Editing a minibinder against polynucleotide kinase

The target is polynucleotide kinase from Cytophagales.

Target sequence: MKTASYPIIFLDIDGVLCTQNQWKADVIAEDGYSEFNAKCIENLNRLIEQTKAKVILTSSRRINKTVDEFGAILKRRGFHGQIVGKINEKTELDSSSRSEEIVGWLERNGVPDKYVILDDDTRLAQLGESYLPHWVRTIYHRGLDEEALQRALQILND

Starting binder: SEEEARKKQEKILKELKEKYGATEEELEILRRIGIEAAEEVLRIFREMYEHYKEEIGEEAVKELIKKEFKRILKREIRQNWGALQ

Predicted structure:
């Protein structure tokens, strides 16, 4: 087995943890990031607590930030899990799509026994037959809501 | 066809401009990235509009979408930086 013994969550931020809240004023934290949706953070923590999954960041926000820097941003917003890496070290201009980045990671590192991809971007329909069942498509303004959480739990417990 | 794709892209950009207040600069960026980005942005805004218009009214939703446009466009730029160079 070439992969870690723990389940992996491939985690986007926008449309997953960061959603629009129409009933509250937008709040930009001291670190320059918008307030995240508290329910979505809670649900991510619930997913991790129940599955012991660890996180690979896929968000385009990962560019030019270390795992530790992103960890601090998420921890300030209530995240209790562990980030173990980024999808790649994209610091140069390239044209790779998100689906190509995810497939590339799986090809380089091996397909984990259990994993889930959390992302709202419908262009991930290009993942291909082997990987599509592991994608939980969130709705941009809802993010990792209860329905998405239950789908992710099903995937990681299957 | 290429002509059909171009006409579809311009329809998307027109709706973004007229209904959701996209600036000409924002439209040009989406034009350079490509039709798939414009389609995704329009889908998000249509979903937000339909979801929120009953609760806060059409004008408030449109203002919300204009503010959100900046964040979503930043996401598309980051994901497509190579194509924009």
């Amino acid at each position: 087995m070439k992969t870690a013994s723990y389940p992996i969550i491939f985690l986007d931020i926008d449309g997953v943890l960061c959603t629009q809240n129409q009933w509250k004023a937008d709040v930009i934290a001291e670190d320059g990031y918008s307030e995240f949706n508290a329910k979505c953070i809670e649900n991510l923590n619930r997913l991790i607590e129940q599955t012991k999954a660890k996180v690979i960041l896929t968000s385009s926000r990962r560019i030019n930030k270390t795992v530790d820097e992103f960890g601090a941003i998420l921890k300030r917003r209530g995240f209790h899990g562990q980030i173990v890496g980024k999808i790649n070290e994209k610091t140069e201009l390239d044209s790779s799509s998100r689906s190509e980045e995810i497939v590339g990671w799986l090809e380089r590192n091996g397909v984990p026994d259990k994993y889930v991809i959390l992302d709202d971007d419908t262009r991930l329909a290009q993942l291909g037959e082997s990987y599509l069942p592991h994608w939980v498509r969130t709705i941009y303004h809802r993010g990792l809501d209860e329905e998405a959480l239950q789908r992710a739990l099903q995937i990681l417990n299957d | 066809s290429e002509e059909e794709a171009r006409k579809k892209q311009e329809k998307i950009l027109k709706e973004l401009k007229e209904k959701y207040g996209a600036t000409e600069e924002e439209l040009e960026i989406l034009r350079r990235i490509g039709i798939e980005a414009a389609e995704e942005v329009l889908r998000i805004f249509r979903e937000m509009y339909e979801h929120y218009k009953e609760e806060i009214g059409e004008e408030a939703v449109k203002e919300l979408i204009k503010k959100e446009f900046k964040r979503i466009l930043k996401r598309e730029i980051r994901q497509n930086w190579g194509a924009l160079q």

All structures and binding effects here are computed predictions that only experiments could confirm.

Binder I72 rests against target Y140, while binder E76 forms a salt bridge with target R123 near the like-charged D121. Could I72L with E76L give the binder a tighter hold? No, a far looser hold is predicted, with no reliable binding pose. Losing the salt bridge may be responsible, though the reshaped side chain at 72 could contribute. The starting binder remains the parent sequence.

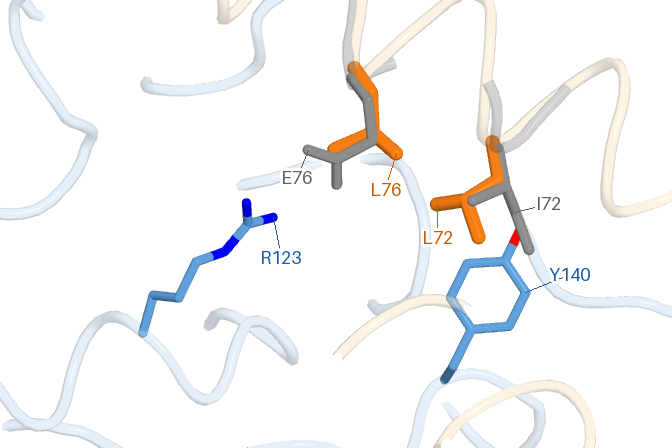
I72L and E76L are overlaid on the parent pose near target R123 and Y140, with old side chains gray, new ones orange and target residues blue. In every panel, a dashed line is a polar contact in that particular model; a bond that most other predictions lack is treated as absent in the text.

Binder E76 pairs with target R123, and binder Q85, in a loop, makes no lasting contact. Do E76R and Q85E improve complementarity at the interface? No, predicted binding worsens sharply, and both are dropped. The pose is uncertain, but arginine at 76 would plausibly repel R123.

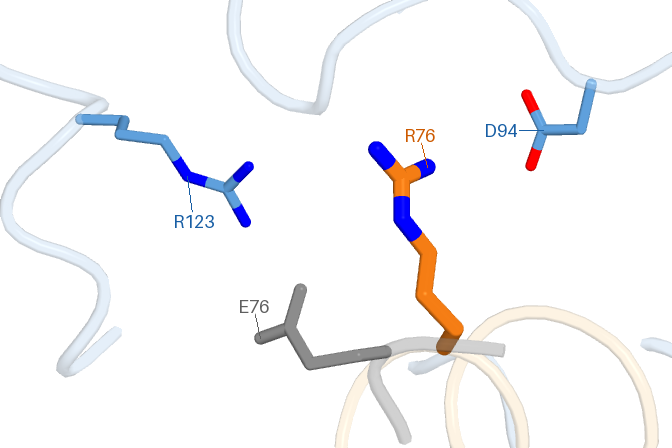
E76R is shown with target D94 and R123.

On binder helix 4, R71 lies near the target's similarly positive R61, and G82 grazes target D94. Do R71K and G82H disrupt association? No, association is predicted to improve, and both enter the parent sequence. K71 forms a salt bridge with target D26, while H82 hydrogen-bonds to the backbone of target L93 and meets D94 and S95. Binder Y52 loses its hydrogen bond to the target's Q20 backbone. Better charge pairing, added loop contact or both could explain the gain.

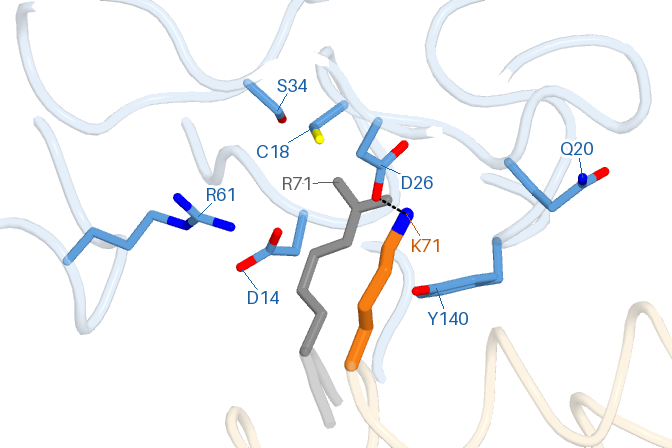
R71K is shown among target D14, Q20, D26 and R61.

On binder helix 3, E40 lies along target D121 through R123, hydrogen-bonding to the side chain and backbone of T122, and M48 touches target H141. What is the verdict on E40Y with M48D? The pair is predicted to be strongly detrimental and is discarded. No dependable pose emerges. Tyrosine may be too bulky to preserve those bonds, and aspartate may replace methionine's packing poorly.

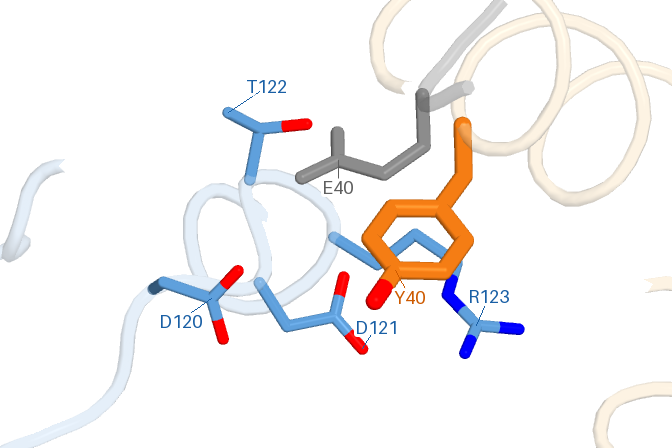
E40Y is shown with target D120, D121, T122 and R123.

Binder E68 touches target Q20 and hydrogen-bonds to Y140, whereas binder E26 has no steady partner. Could E26Q with E68A tighten the hold? Yes, the modelled hold is tighter, and both join the parent sequence. A68 retains only the Q20 contact, but binder K71, R75 and Q79 gain hydrogen bonds to the target's T19 backbone, D14 backbone and R98, respectively. Binder Y52 leaves target Q22. The smaller alanine may let helix 4 settle better, although either edit could help by removing negative charge.

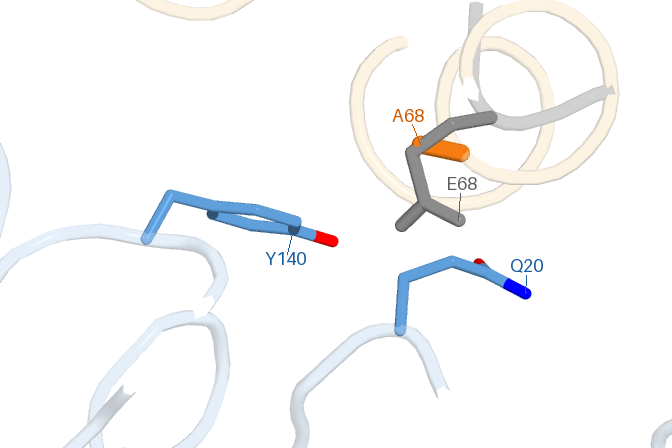
E68A is shown with target Q20 and Y140.

Binder Y52 now leans on target H141, and binder H82 on target L93. Do Y52K and H82F improve complementarity? No, computed binding is much worse, and the parent sequence stands. With no trustworthy pose, the cause could be the lost aromatic ring at 52 or the lost polarity at 82.

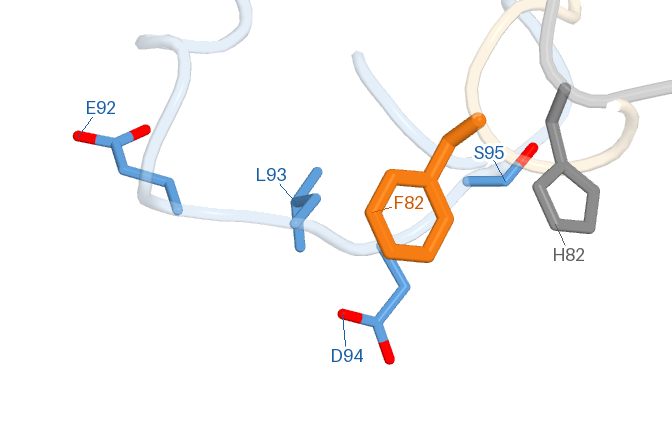
H82F is shown beside target E92, L93, D94 and S95.

Binder E36 only brushes target R123 and Q126, while binder I72 contacts target Y140. Do E36P and I72V disrupt association? No, predicted association is about the same, and neither is kept. P36 still brushes R123 and V72 still meets Y140, which may explain the tolerance. Binder Y52 and R75 gain packing against target Q22 and Y140, respectively, while binder Q79 loses its bond to target R98.

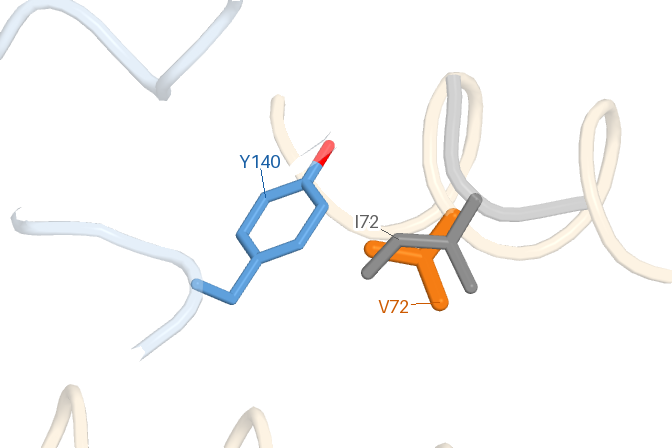
I72V is shown beside target Y140.

Binder K67 scarcely reaches target Q20, and binder I72 sits against target Y140. What is the verdict on K67R with I72V? The prediction is roughly neutral, so the parent sequence stays. R67 hydrogen-bonds to the target's Q22 backbone, and V72 keeps its contact. Losses may offset the new bond: binder K71 and Q79 stop bonding to target Q20 and R98, and binder W81 leaves target E92.

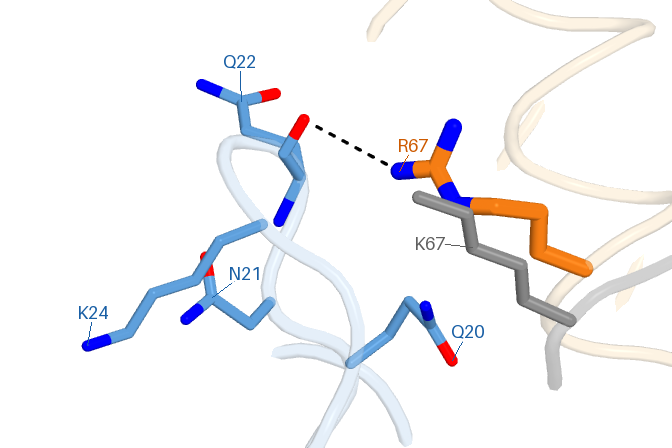
K67R is shown with target Q20, N21, Q22 and K24.

Binder L64 nestles against target Q20 and Q22. Binder R78 forms a salt bridge with target D14, hydrogen-bonds to S60 and touches R61. Could L64A with R78Y tighten the hold? No, a much looser hold is expected, and both are rejected. The binder finds no convincing placement, perhaps because alanine gives up packing and tyrosine cannot supply the charge that D14 attracts.

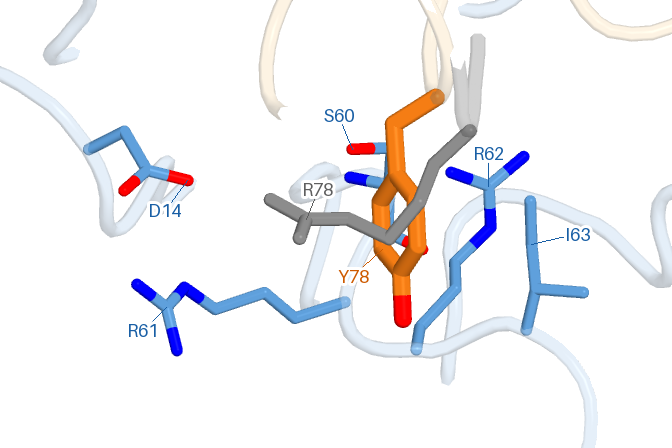
R78Y is overlaid on the parent pose near target D14, S60 and R61.

Binder Y52 and H82 contact target H141 and L93, respectively. Do Y52K and H82L improve complementarity? No, predicted binding falls steeply, without a reliable pose, and neither is retained. Two poor rounds share Y52K, which casts suspicion on lysine, but both also remove H82.

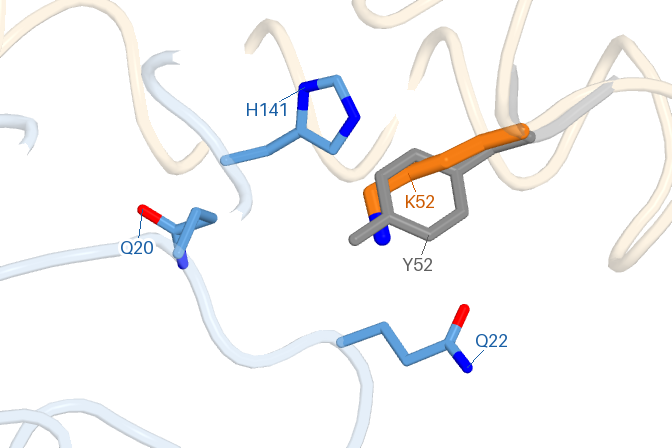
Y52K is overlaid on the parent pose near target Q20, Q22 and H141.

Binder R75 hydrogen-bonds to the target's D14 backbone and forms a salt bridge with D120, while binder A37 skims target R123. Do A37V and R75Q disrupt association? Yes, severe disruption is predicted, and both are dropped. No clear pose remains. Neutral glutamine cannot maintain the salt bridge, a likely cost, though valine might also crowd the interface.

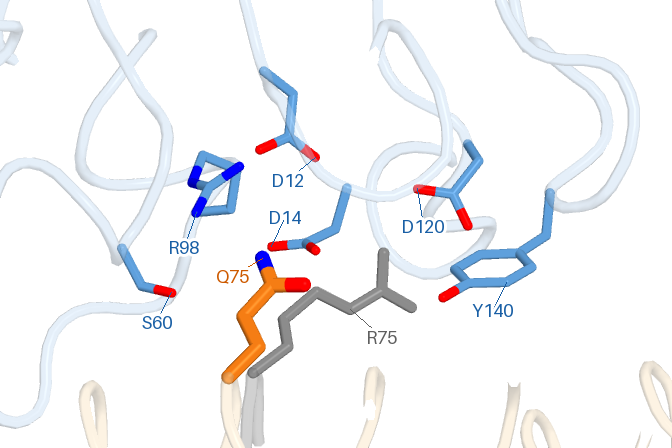
R75Q is overlaid on the parent pose near target D12, D14 and D120.

Binder R75 links target D14 and D120, whereas binder E36 lightly touches target R123 and Q126. What is the verdict on E36S with R75K? The pair is computed to be highly detrimental and is set aside. The pose is unresolved even though lysine preserves the charge. Arginine's reach and branched hydrogen-bonding group may matter, but E36S cannot be excluded.

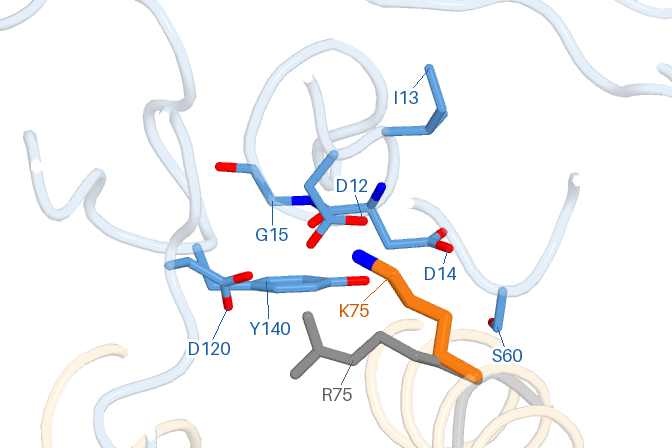
R75K is overlaid on the parent pose near target D12, D14, S60 and D120.

Binder E40 hydrogen-bonds to target T122, and binder E36 grazes target R123 and Q126. Could E36I with E40D tighten the hold? No, the predicted hold is far looser, and the parent sequence is unchanged. No credible pose forms. Aspartate may be too short to pack as glutamate does, though isoleucine's share is unknown.

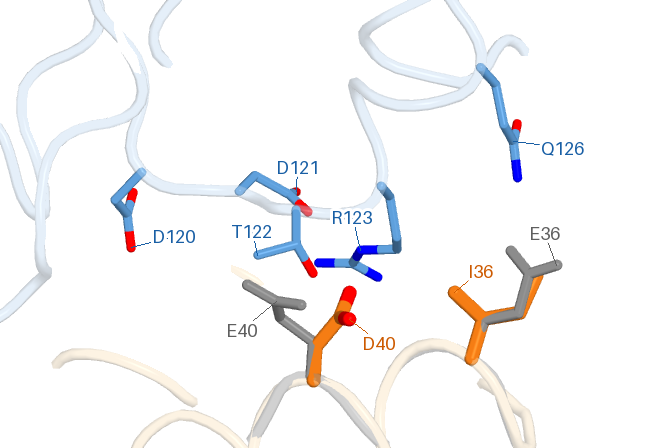
E36I and E40D are overlaid on the parent pose near target D121, T122, R123 and Q126.

Binder E36 makes only glancing contact with target R123 and Q126, as binder E55 does with target Q22. Do E36W and E55L improve complementarity? No, modelled binding worsens greatly, and both are discarded. There is no dependable pose, and such faint original contacts do not explain the loss.

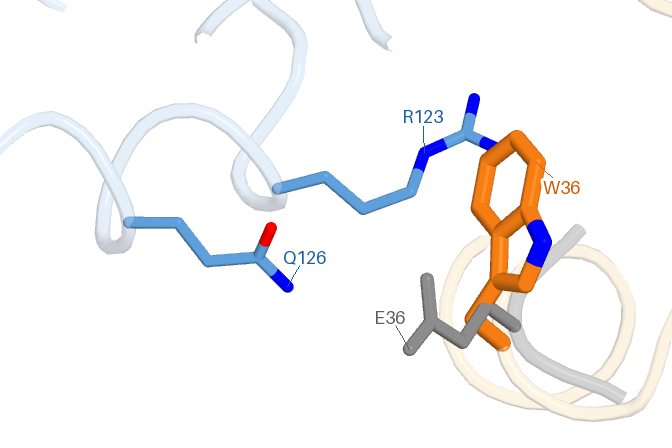
E36W is overlaid on the parent pose near target R123 and Q126.

Binder Y52 rests on target H141, and binder K67 just reaches target Q20. Do Y52H and K67Y disrupt association? Yes, association is expected to suffer badly, and neither is kept. The placement is uncertain. Histidine may not reproduce tyrosine's packing, consistent with the Y52K rounds, but a ring at 67 could also interfere.

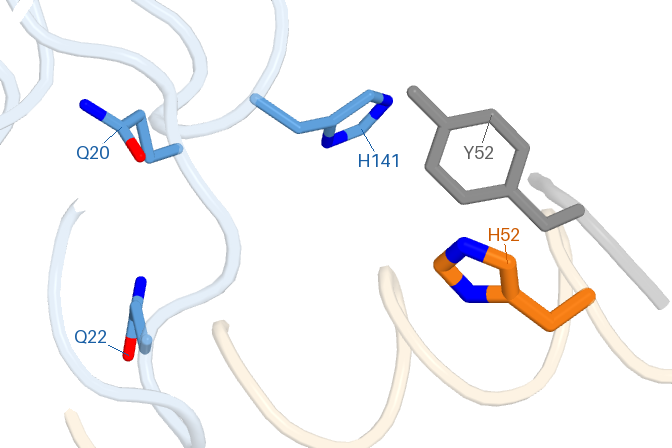
Y52H is shown with target Q20, Q22 and H141.

Binder E40 both bonds to target T122 and lies against D121 through R123, while binder E55 skims target Q22. What is the verdict on E40D with E55M? The prediction is strongly detrimental, so the parent sequence stays. D40 keeps the hydrogen bonds but loses the packing, still near the target's acidic D120 and D121, and M55 has no steady contact. Binder E36 gains packing on target R123, but K71 and Q79 lose their bonds to target Q20 and R98, and W81 leaves target E92. Both E40D rounds suggest that length matters, although neither isolates it.

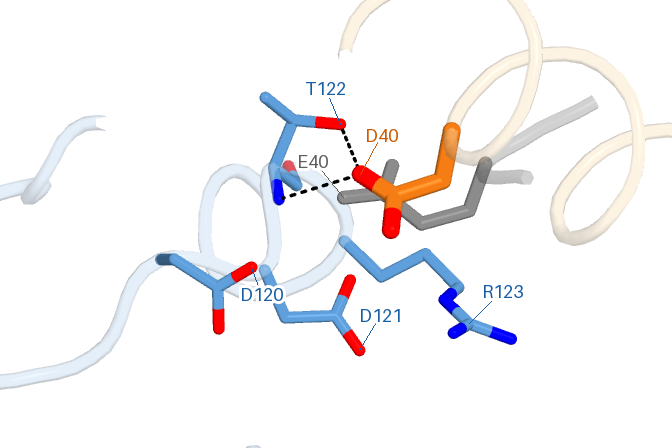
E40D is shown with target D120, D121, T122 and R123.

The best design carries E26Q, E68A, R71K and G82H. It is predicted to bind far better than the start, with a confidently modelled interface.

Final binder: SEEEARKKQEKILKELKEKYGATEEQLEILRRIGIEAAEEVLRIFREMYEHYKEEIGEEAVKELIKKAFKKILKREIRQNWHALQ

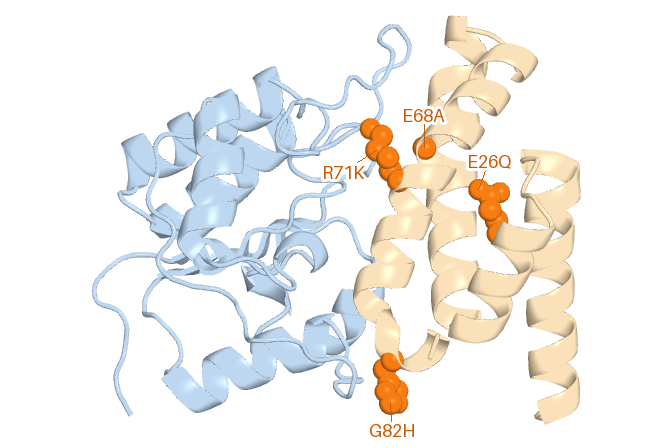
The final complex shows the target in pale blue and the binder in pale orange, with side chains that differ from the start as orange spheres.

The predictions favor positive side chains on binder helix 4 facing the target's loop aspartates: lysine at 71 for D26, and arginines at 75 and 78 for D120 and D14. They also favor glutamate at 40 for target T122 and at 76 for target R123. Packing comes from binder Y52 on target H141, L64 and a small A68 on target Q20, H82 on target L93, and isoleucine or valine at 72 on target Y140.

Because the edits come in pairs, these individual preferences remain inferences. The predictions argue against shortening or enlarging binder E40, replacing R75 or R78, removing the negative charge at 76, or exchanging Y52 for lysine or histidine. Even an edit that preserves charge deserves caution where a side chain's length and shape support its contacts.